The target is a bacterial DUF5678 domain-containing protein, possibly just one domain of it. Its site spans helices bearing Y12, W13, Q16, L20, Y23 and R53, strands bearing W34, I68 and F69, and loops bearing R4, H64, E71 and F74.

Target sequence: MLKRGTPEFERYWEDQEWALDHYTELMAQYLDQWVAVVNKQVVAAGEGIKEARRVAKEKTGEEHIPVIFLEGSFRVY

Starting nanobody: QVQLQESGGGLVQAGGSLRLSCAASGRPLSRFAMGWFRQAPGKEREFVAAIIVRDGSTKYVDSVKGRFTISRDNSKNTVYLEMNSLKPEDTAVYYCGAMVPYDDDLPNEDFYKYWGQGTQVTVSS

Folding the sequences together gives this model.
């Protein structure tokens, strides 16, 4: 379980902040995709949040991986 | 950095309604999941409701289903909690929190990095 004050928790939040700080750059590469971030790198991307996280877990072995959607200028829903 | 500000709390009679607001600044809420949590005196903070802002999908604790509605207004960078049929046991300080979406664990407060200072809701019998 993810707990405050552990190295795993700190990396999760650092990766989350990295993705948000680099949103525009990531959007240019991964428009309208979910991207999973580990160690400040995109390790998986796709059209579904669960699939992106699953692939990222398989690739890295990490339990808790932030996944962010790179939103374009228009939403269809 | 995201700053969150709750508003809309107050005193209301049982059976009444309130709408809480969580206004955000710093980053667009569309990049987050937003959650409402509450803490009654002497109790642990508990999950109430959450929304993945981008797609509008929601989750509620069972005790509020059918009575509370979480919603968003992206033009105002704000999330709302509409509370109806309020009961004395709903009395608590209500907090909003934000996290990058982690859809398997929306009720887990440890994934929420940004928090507001809380707004008091008191439901009189």
């Amino acid at each position: 379980m993810l707990k405050r004050g552990t190295p795993e928790f700190e990396r999760y939040w650092e990766d989350q902040e990295w993705a948000l700080d680099h949103y525009t750059e990531l959007m240019a590469q991964y428009l309208d995709q979910w991207v999973a971030v580990v160690n400040k790198q995109v390790v998986a991307a796709g059209e579904g949040i669960k699939e992106a996280r699953r692939v990222a877990k398989e690739k890295t072995g990490e339990e808790h991986i932030p996944v962010i959607f790179l939103e374009g200028s228009f939403r269809v829903y | 950095q995201v700053q969150l500000q709750e508003s809309g709390g107050g005193l209301v009679q049982a059976g009444g309604s309130l709408r809480l607001s969580c206004a955000a600044s710093g980053r667009p809420l569309s990049r987050f999941a937003m959650g409402w949590f509450r803490q009654a005196p002497g109790k642990e903070r508990e999950f109430v409701a959450a929304i993945i802002v981008r797609d509008g999908s929601t989750k509620y604790v069972d005790s509020v289903k059918g009575r509370f509605t979480i919603s968003r207004d992206n033009s105002k960078n704000t999330v709302y909690l509409e509370m109806n049929s309020l009961k004395p046991e709903d009395t608590a300080v209500y907090y909003c929190g934000a996290m990058v979406p982690y859809d398997d664990d929306l009720p887990n407060e440890d994934f929420y990095k940004y928090w507001g200072q809380g707004t008091q809701v008191t439901v009189s019998s």

Numbering is sequential along each chain, not by an antibody scheme. All structures and binding effects here are computed, not measured. Each candidate is made from, and compared with, the best design so far, called the parent. Edits are always to the binder.

## Candidate 1

G26L, in CDR1, is predicted to be tolerated, ranking about level with the parent. Neither glycine nor leucine makes steady contact with the target, so the added side chain seems to have little to act on. The edit is not kept.

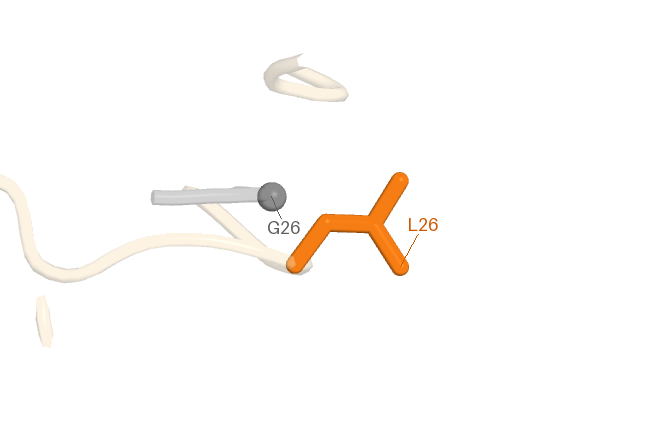
G26L, with no target residue near enough to draw; close-ups show old side chains in gray, new ones in orange and target residues in blue. Throughout, dashed lines are the polar contacts of just the one model drawn; the text follows the consensus of the predictions, so the two can differ.

## Candidate 2

R31A/V100L is predicted to improve binding and becomes the parent. In CDR1, R31 lies against target Y23, whereas A31 meets target I68. In CDR3, L100 keeps valine's contacts with target Q16, L20 and I68, reaches P66, and hydrogen-bonds to Q16 through its backbone.

The pose shifts, bringing binder R27 and P28 onto target Y23 at the cost of salt bridges to target D21 and E17. A closer nonpolar fit may outweigh those charge pairs, though neither edit can be credited alone.

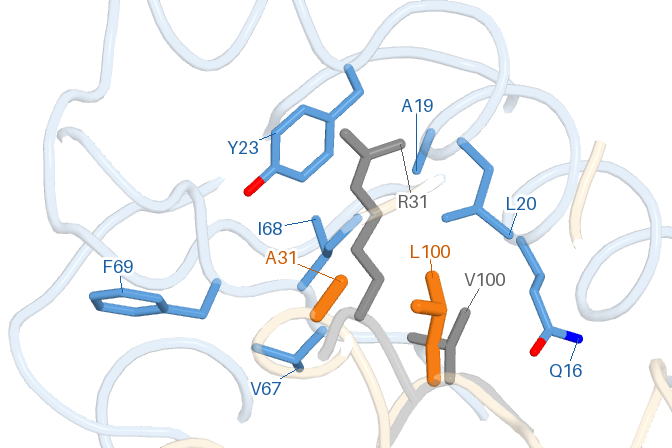
R31A/V100L with target Q16, L20, Y23 and I68.

## Candidate 3

K113L/Y114L, in CDR3, ranks higher and is carried forward. K113, already without its salt bridge, rests against target W13, Q16 and E17. L113 keeps W13 and Q16 and trades E17 for L20, while position 114 gives up L20 and has no steady partner. Leucine plausibly suits this largely nonpolar helix face better than lysine, but the edits' effects are not separated.

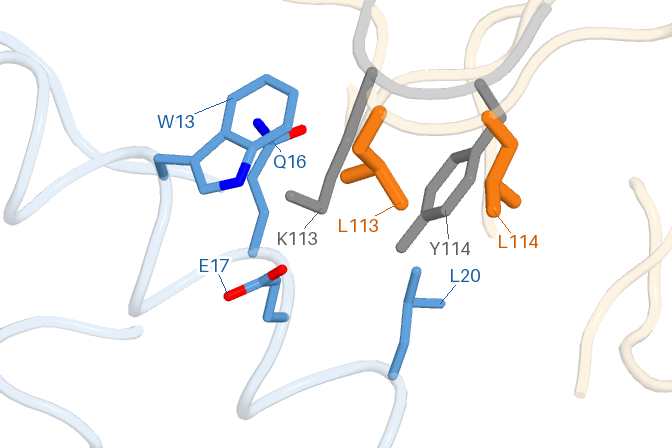
K113L/Y114L with target W13, Q16, E17 and L20.

## Candidate 4

S30Y/F32L, in CDR1, brings a large predicted loss and is dropped. S30's hydrogen bond to target E71 and F32's contact with target L20 both disappear. The binder adopts a different pose, with Y30 against target Q16 and I68 and L32 only grazing target W34. The original arrangement may need the small polar residue, the aromatic ring, or both.

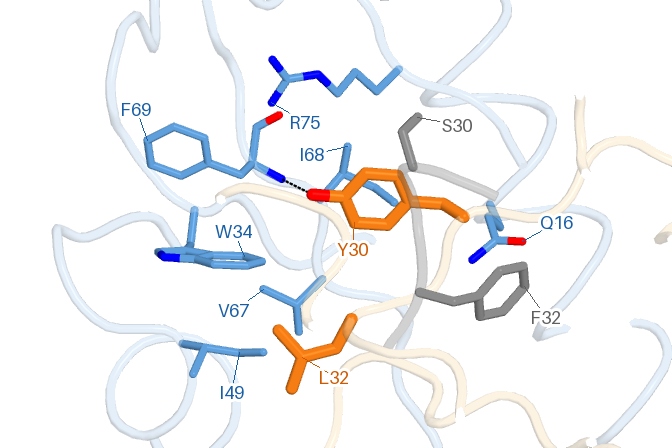
S30Y/F32L near target Q16, W34 and I68, with the old binder laid onto the new pose.

## Candidate 5

L100A/Y112F, in CDR3, ranks far lower, so the parent stays. A100 retains the backbone hydrogen bond to target Q16 but no longer reaches L20 or I68. Position 112 only brushes target W13 with either ring. Lost nonpolar contact at 100 is a plausible cause, although the missing hydroxyl at 112 may also matter.

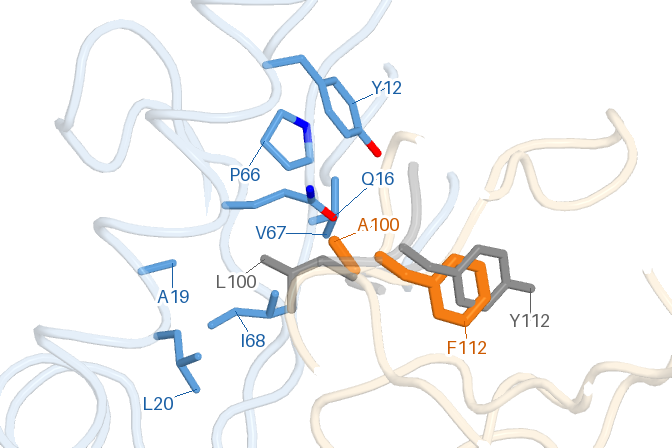
L100A/Y112F with target Q16, L20, P66 and I68.

## Candidate 6

G26L/D103Y is predicted to be advantageous and becomes the parent. L26 just skims target F74. In CDR3, D103's salt bridge to target R53 goes, and Y103 finds no steady partner. Elsewhere, binder A31 gains target Y23 and binder I52 loses target I49.

The contacts do not readily explain the gain. G26L alone was neutral on an earlier parent, which hints at D103Y without isolating it.

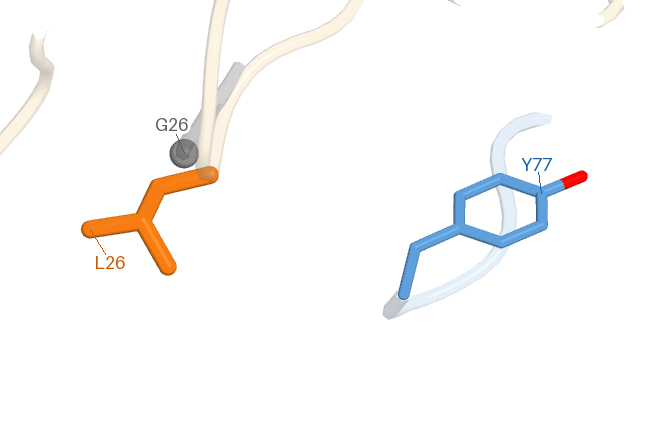
G26L beside target Y77.

## Candidate 7

I52V/Y102S is expected to hurt substantially and is discarded. In CDR2, position 52 is marginal before and after, grazing target I49 and then W34. In CDR3, Y102 lies against target R53 and H64, while S102 only brushes target Y12 and I65. Binder P101 also loses its backbone hydrogen bond to target R53. Losing the broad ring seems the likelier cause.

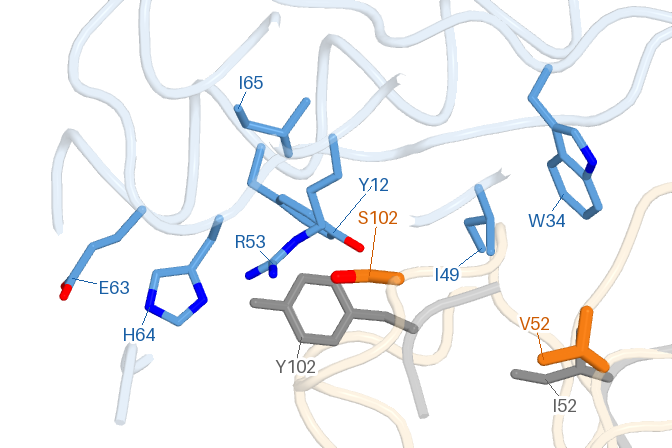
I52V/Y102S with target Y12, I49, R53 and H64.

## Candidate 8

P28T/A31I, in CDR1, ranks far below the parent and is set aside. The parent's P28 nestles against target Y23, E71 and F74, and A31 against Y23 and I68. The candidate cannot be placed reliably, so its contacts are unknown. Threonine may loosen the loop, or isoleucine may crowd it.

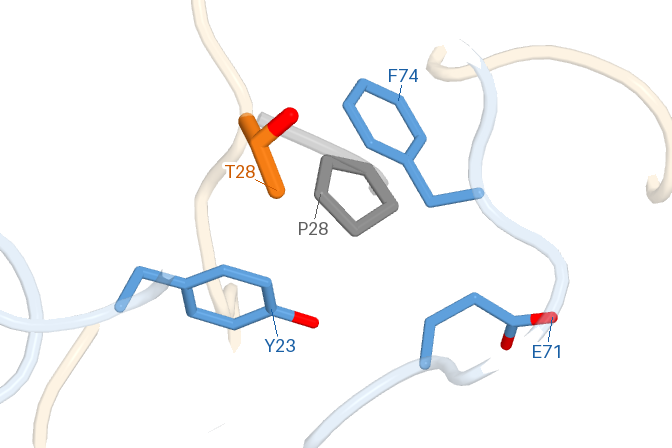
P28T with target Y23, E71 and F74, the candidate laid onto the parent's pose.

## Candidate 9

P28G/L113I is predicted to impair binding severely and is not kept. G28 makes only glancing contact with target F74 and R75, and binder R27 and A31 both leave target Y23. I113 holds target W13 and Q16 but misses L20. Flexible glycine could unsettle CDR1, with isoleucine's different branching perhaps adding to the cost.

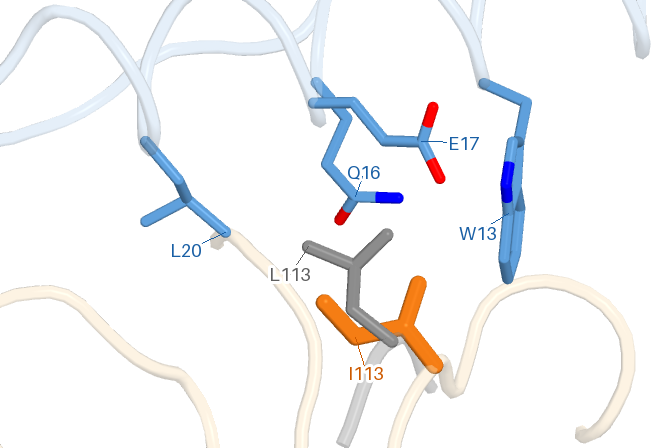
L113I with target W13, Q16, E17 and L20.

## Candidate 10

Y102P/F111D, in CDR3, is a large predicted loss, and the parent stands. No dependable pose emerges. The edits remove the ring that meets target R53 and H64 and the ring that meets target L2, F9 and Y12. Proline constrains the backbone and aspartate is a poor match for a hydrophobic cluster, so either could be responsible.

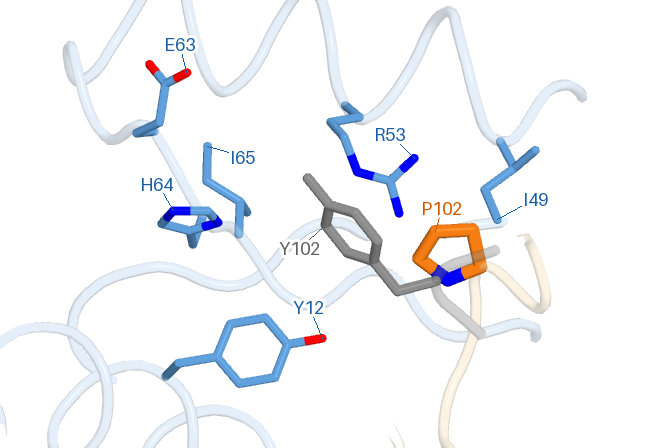
Y102P with target Y12, R53 and H64.

## Candidate 11

Y102H ranks far lower and is dropped. Histidine still contacts target R53 and H64, and binder L100 and P101 even gain target P66 and I49, so the contacts do not explain the loss. With no other edit present, the result suggests that tyrosine's larger ring or its hydroxyl supplies something histidine cannot.

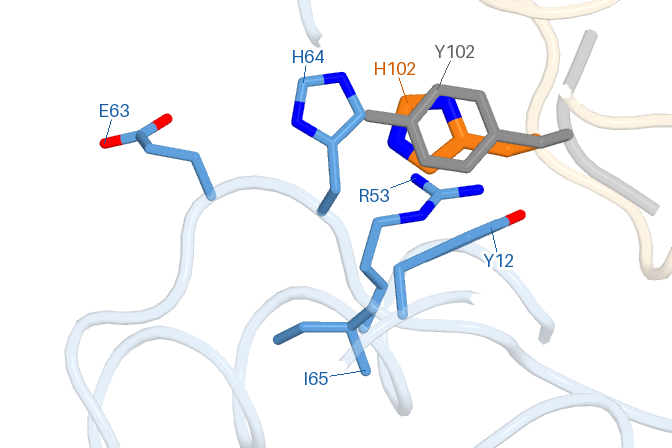
Y102H with target Y12, R53 and H64.

## Candidate 12

R54L/M99S is predicted to be very damaging and is discarded. In the parent, CDR2's R54 lies along target W34 and F69 and forms a salt bridge with E71, while CDR3's M99 only skims target Q16. The candidate's placement is too uncertain to read. Leucine lacks arginine's reach and charge, but M99 could also be supporting its own loop.

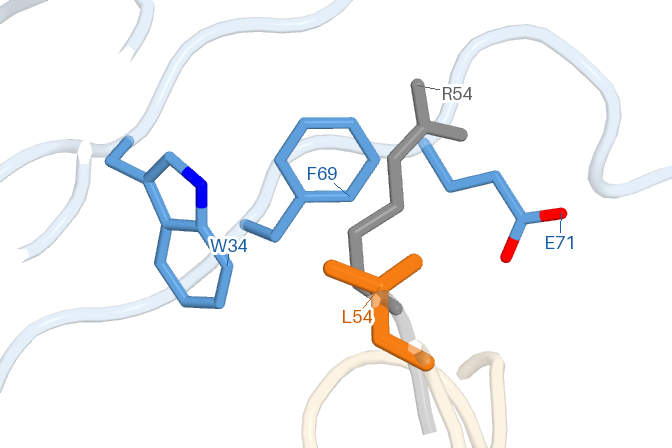
R54L with target W34, F69 and E71.

## Candidate 13

F32H/Y102N ranks much lower and is not carried forward. The parent's F32 covers target L20 and its Y102 meets target R53 and H64; the candidate has no trustworthy pose. Both replacements are smaller and more polar, which may weaken CDR1 and CDR3 contacts together.

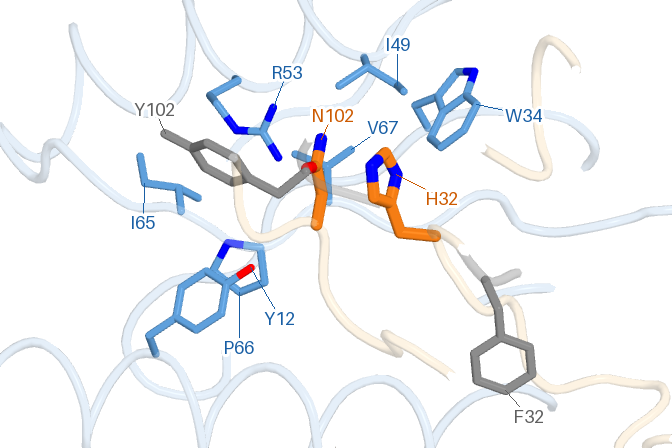
F32H/Y102N near target Y12, W34 and R53, the candidate laid onto the parent's pose.

## Candidate 14

Y112R is expected to hurt badly, leaving the parent in place. Y112 only grazes target W13, yet with arginine the binder cannot be positioned reliably. So light a contact does not account for this. The tyrosine may help shape CDR3, or the new positive charge may be unwelcome near target R4.

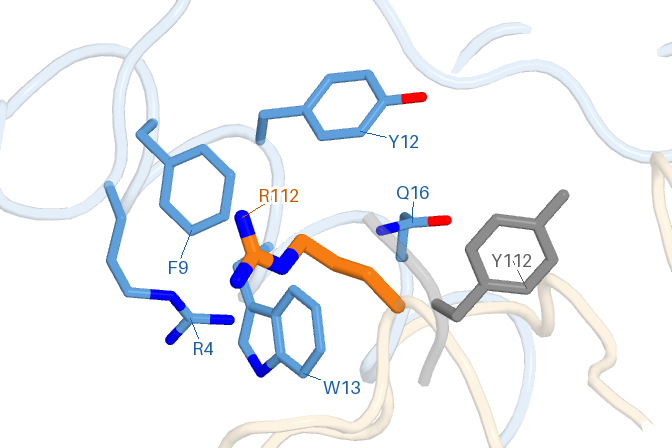
Y112R with target R4, F9 and W13, the candidate laid onto the parent's pose.

## Candidate 15

D55Q/D110S ranks lower and is dropped. In CDR2, Q55 makes fuller contact with target I49 than aspartate does. In CDR3, D110 has a salt bridge and a backbone hydrogen bond to target R4 and rests against F9, whereas S110 only brushes that region. Losing the hold on R4 probably outweighs the added contact, though the edits are not tested apart.

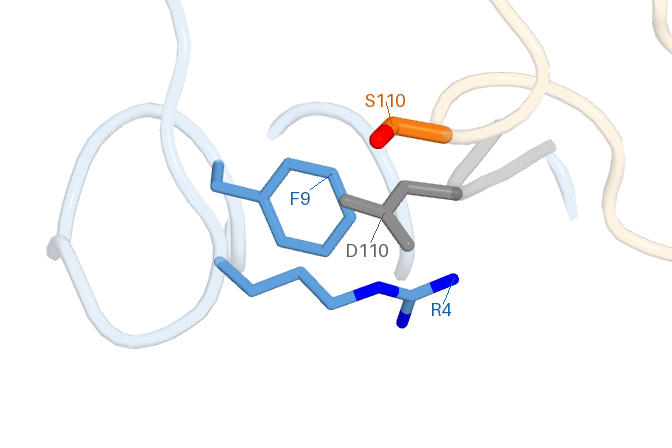
D110S with target R4 and F9.

## Candidate 16

Y102N/Y112L is predicted to impair binding sharply and is not kept. N102 loses target R53 and H64 and finds no steady replacement, while position 112 moves from grazing target W13 to grazing R4. The pose shifts, and binder R27 leaves target Y23 for salt bridges with E17 and D21. These do not appear to compensate for removing the tyrosines.

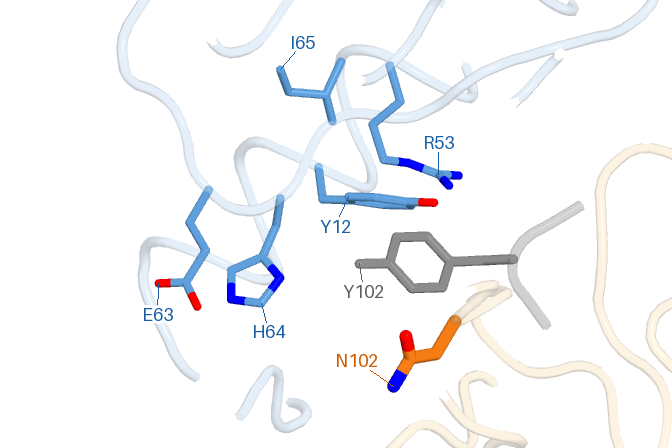
Y102N with target Y12, R53 and H64.

## Candidate 17

D105V, in CDR3, is a predicted gain and becomes the parent. D105 hydrogen-bonds to target H64, whereas V105 has no steady target contact. Binder Y102 now forms a hydrogen bond to H64 instead. The benefit may therefore be indirect, with removal of the aspartate letting the tyrosine engage H64 more fully.

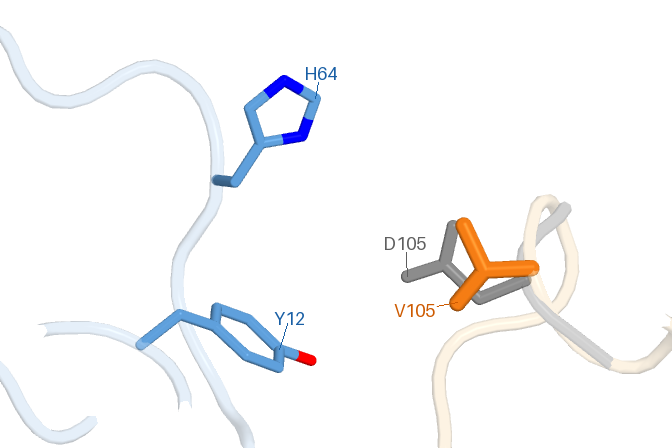
D105V with target Y12 and H64.

## Candidate 18

I52L/L113W ranks far lower and is set aside. Position 52 has no steady target contact either way. W113 adds target L20 to the W13 and Q16 that leucine touches in this parent, but binder R27 and P28 lose target Y23, and P28 also loses E71. The bulky ring may displace CDR1, although an internal effect of I52L remains possible.

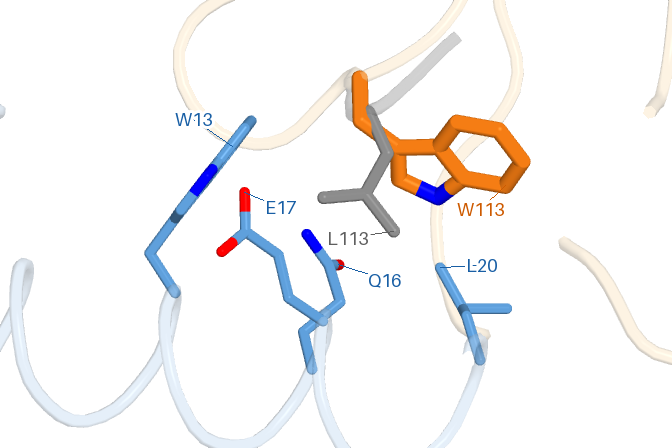
L113W with target W13, Q16, E17 and L20.

## Candidate 19

P28T is predicted to be highly damaging and is discarded. Threonine only skims target E71, F74 and R75, where proline fits against Y23, E71 and F74. Binder A31 loses target Y23 and I68, and binder F32 loses target L20. This spread from a single edit suggests that proline organizes CDR1, consistent with the earlier losses involving P28T and P28G.

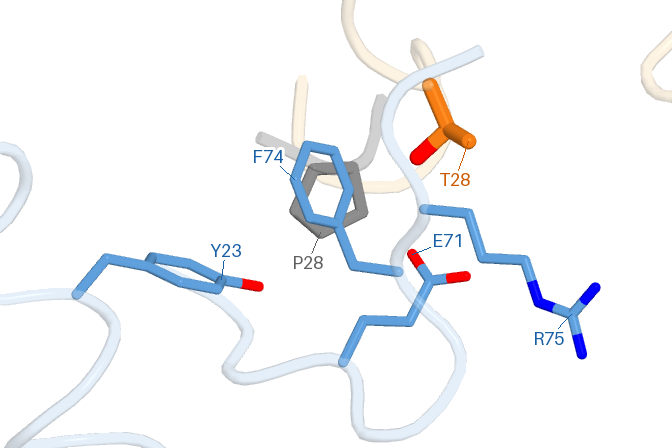
P28T with target Y23, E71, F74 and R75.

## The final design

The overall best is candidate 17, carrying G26L/R31A/V100L/D103Y/D105V/K113L/Y114L. It ranks far higher than the start, and its interface is predicted with confidence.

Final sequence: QVQLQESGGGLVQAGGSLRLSCAASLRPLSAFAMGWFRQAPGKEREFVAAIIVRDGSTKYVDSVKGRFTISRDNSKNTVYLEMNSLKPEDTAVYYCGAMLPYYDVLPNEDFYLLWGQGTQVTVSS

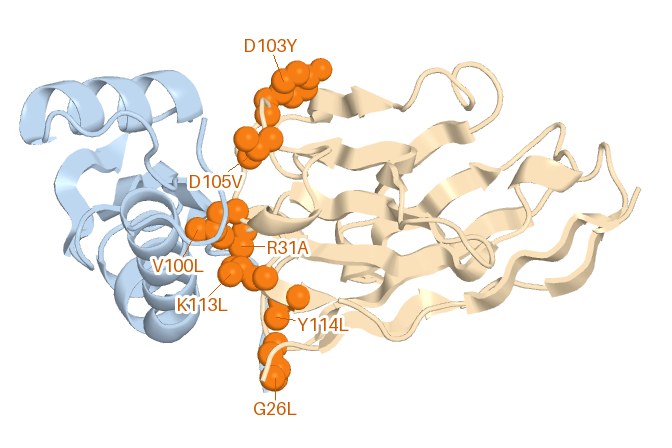
The final complex, with the target in pale blue, the binder in pale orange and side chains that differ from the start as orange spheres.

## What this target wants

The predictions favor a shape-matched, largely nonpolar interface built from CDR1 and CDR3. The clearest preferences, each supported by a single edit, are proline at binder 28, against target Y23, E71 and F74; tyrosine at 102, against target Y12, R53 and H64; and tyrosine over arginine at 112, despite its slight contact. Valine is favored over aspartate at 105.

Paired edits give less certain support for binder leucines at 100 and 113 along the target helix around Q16, a small residue at 31 by target Y23 and I68, and phenylalanines at 32 and 111 against target L20 and the L2, F9 and Y12 cluster. They also favor keeping binder S30 for its hydrogen bond to target E71, R54 for its reach across target W34 and F69, and D110 for its charge pairing with target R4.

The changes to avoid are replacing binder P28, shrinking its interface aromatics or L100, and probably adding bulk at 30, 31 or 113. Salt bridges are not all worth preserving, since those to target E17, D21 and R53 disappear in candidates that rank higher. An added contact is also no guarantee of a predicted gain, especially when CDR1 comes away from target Y23.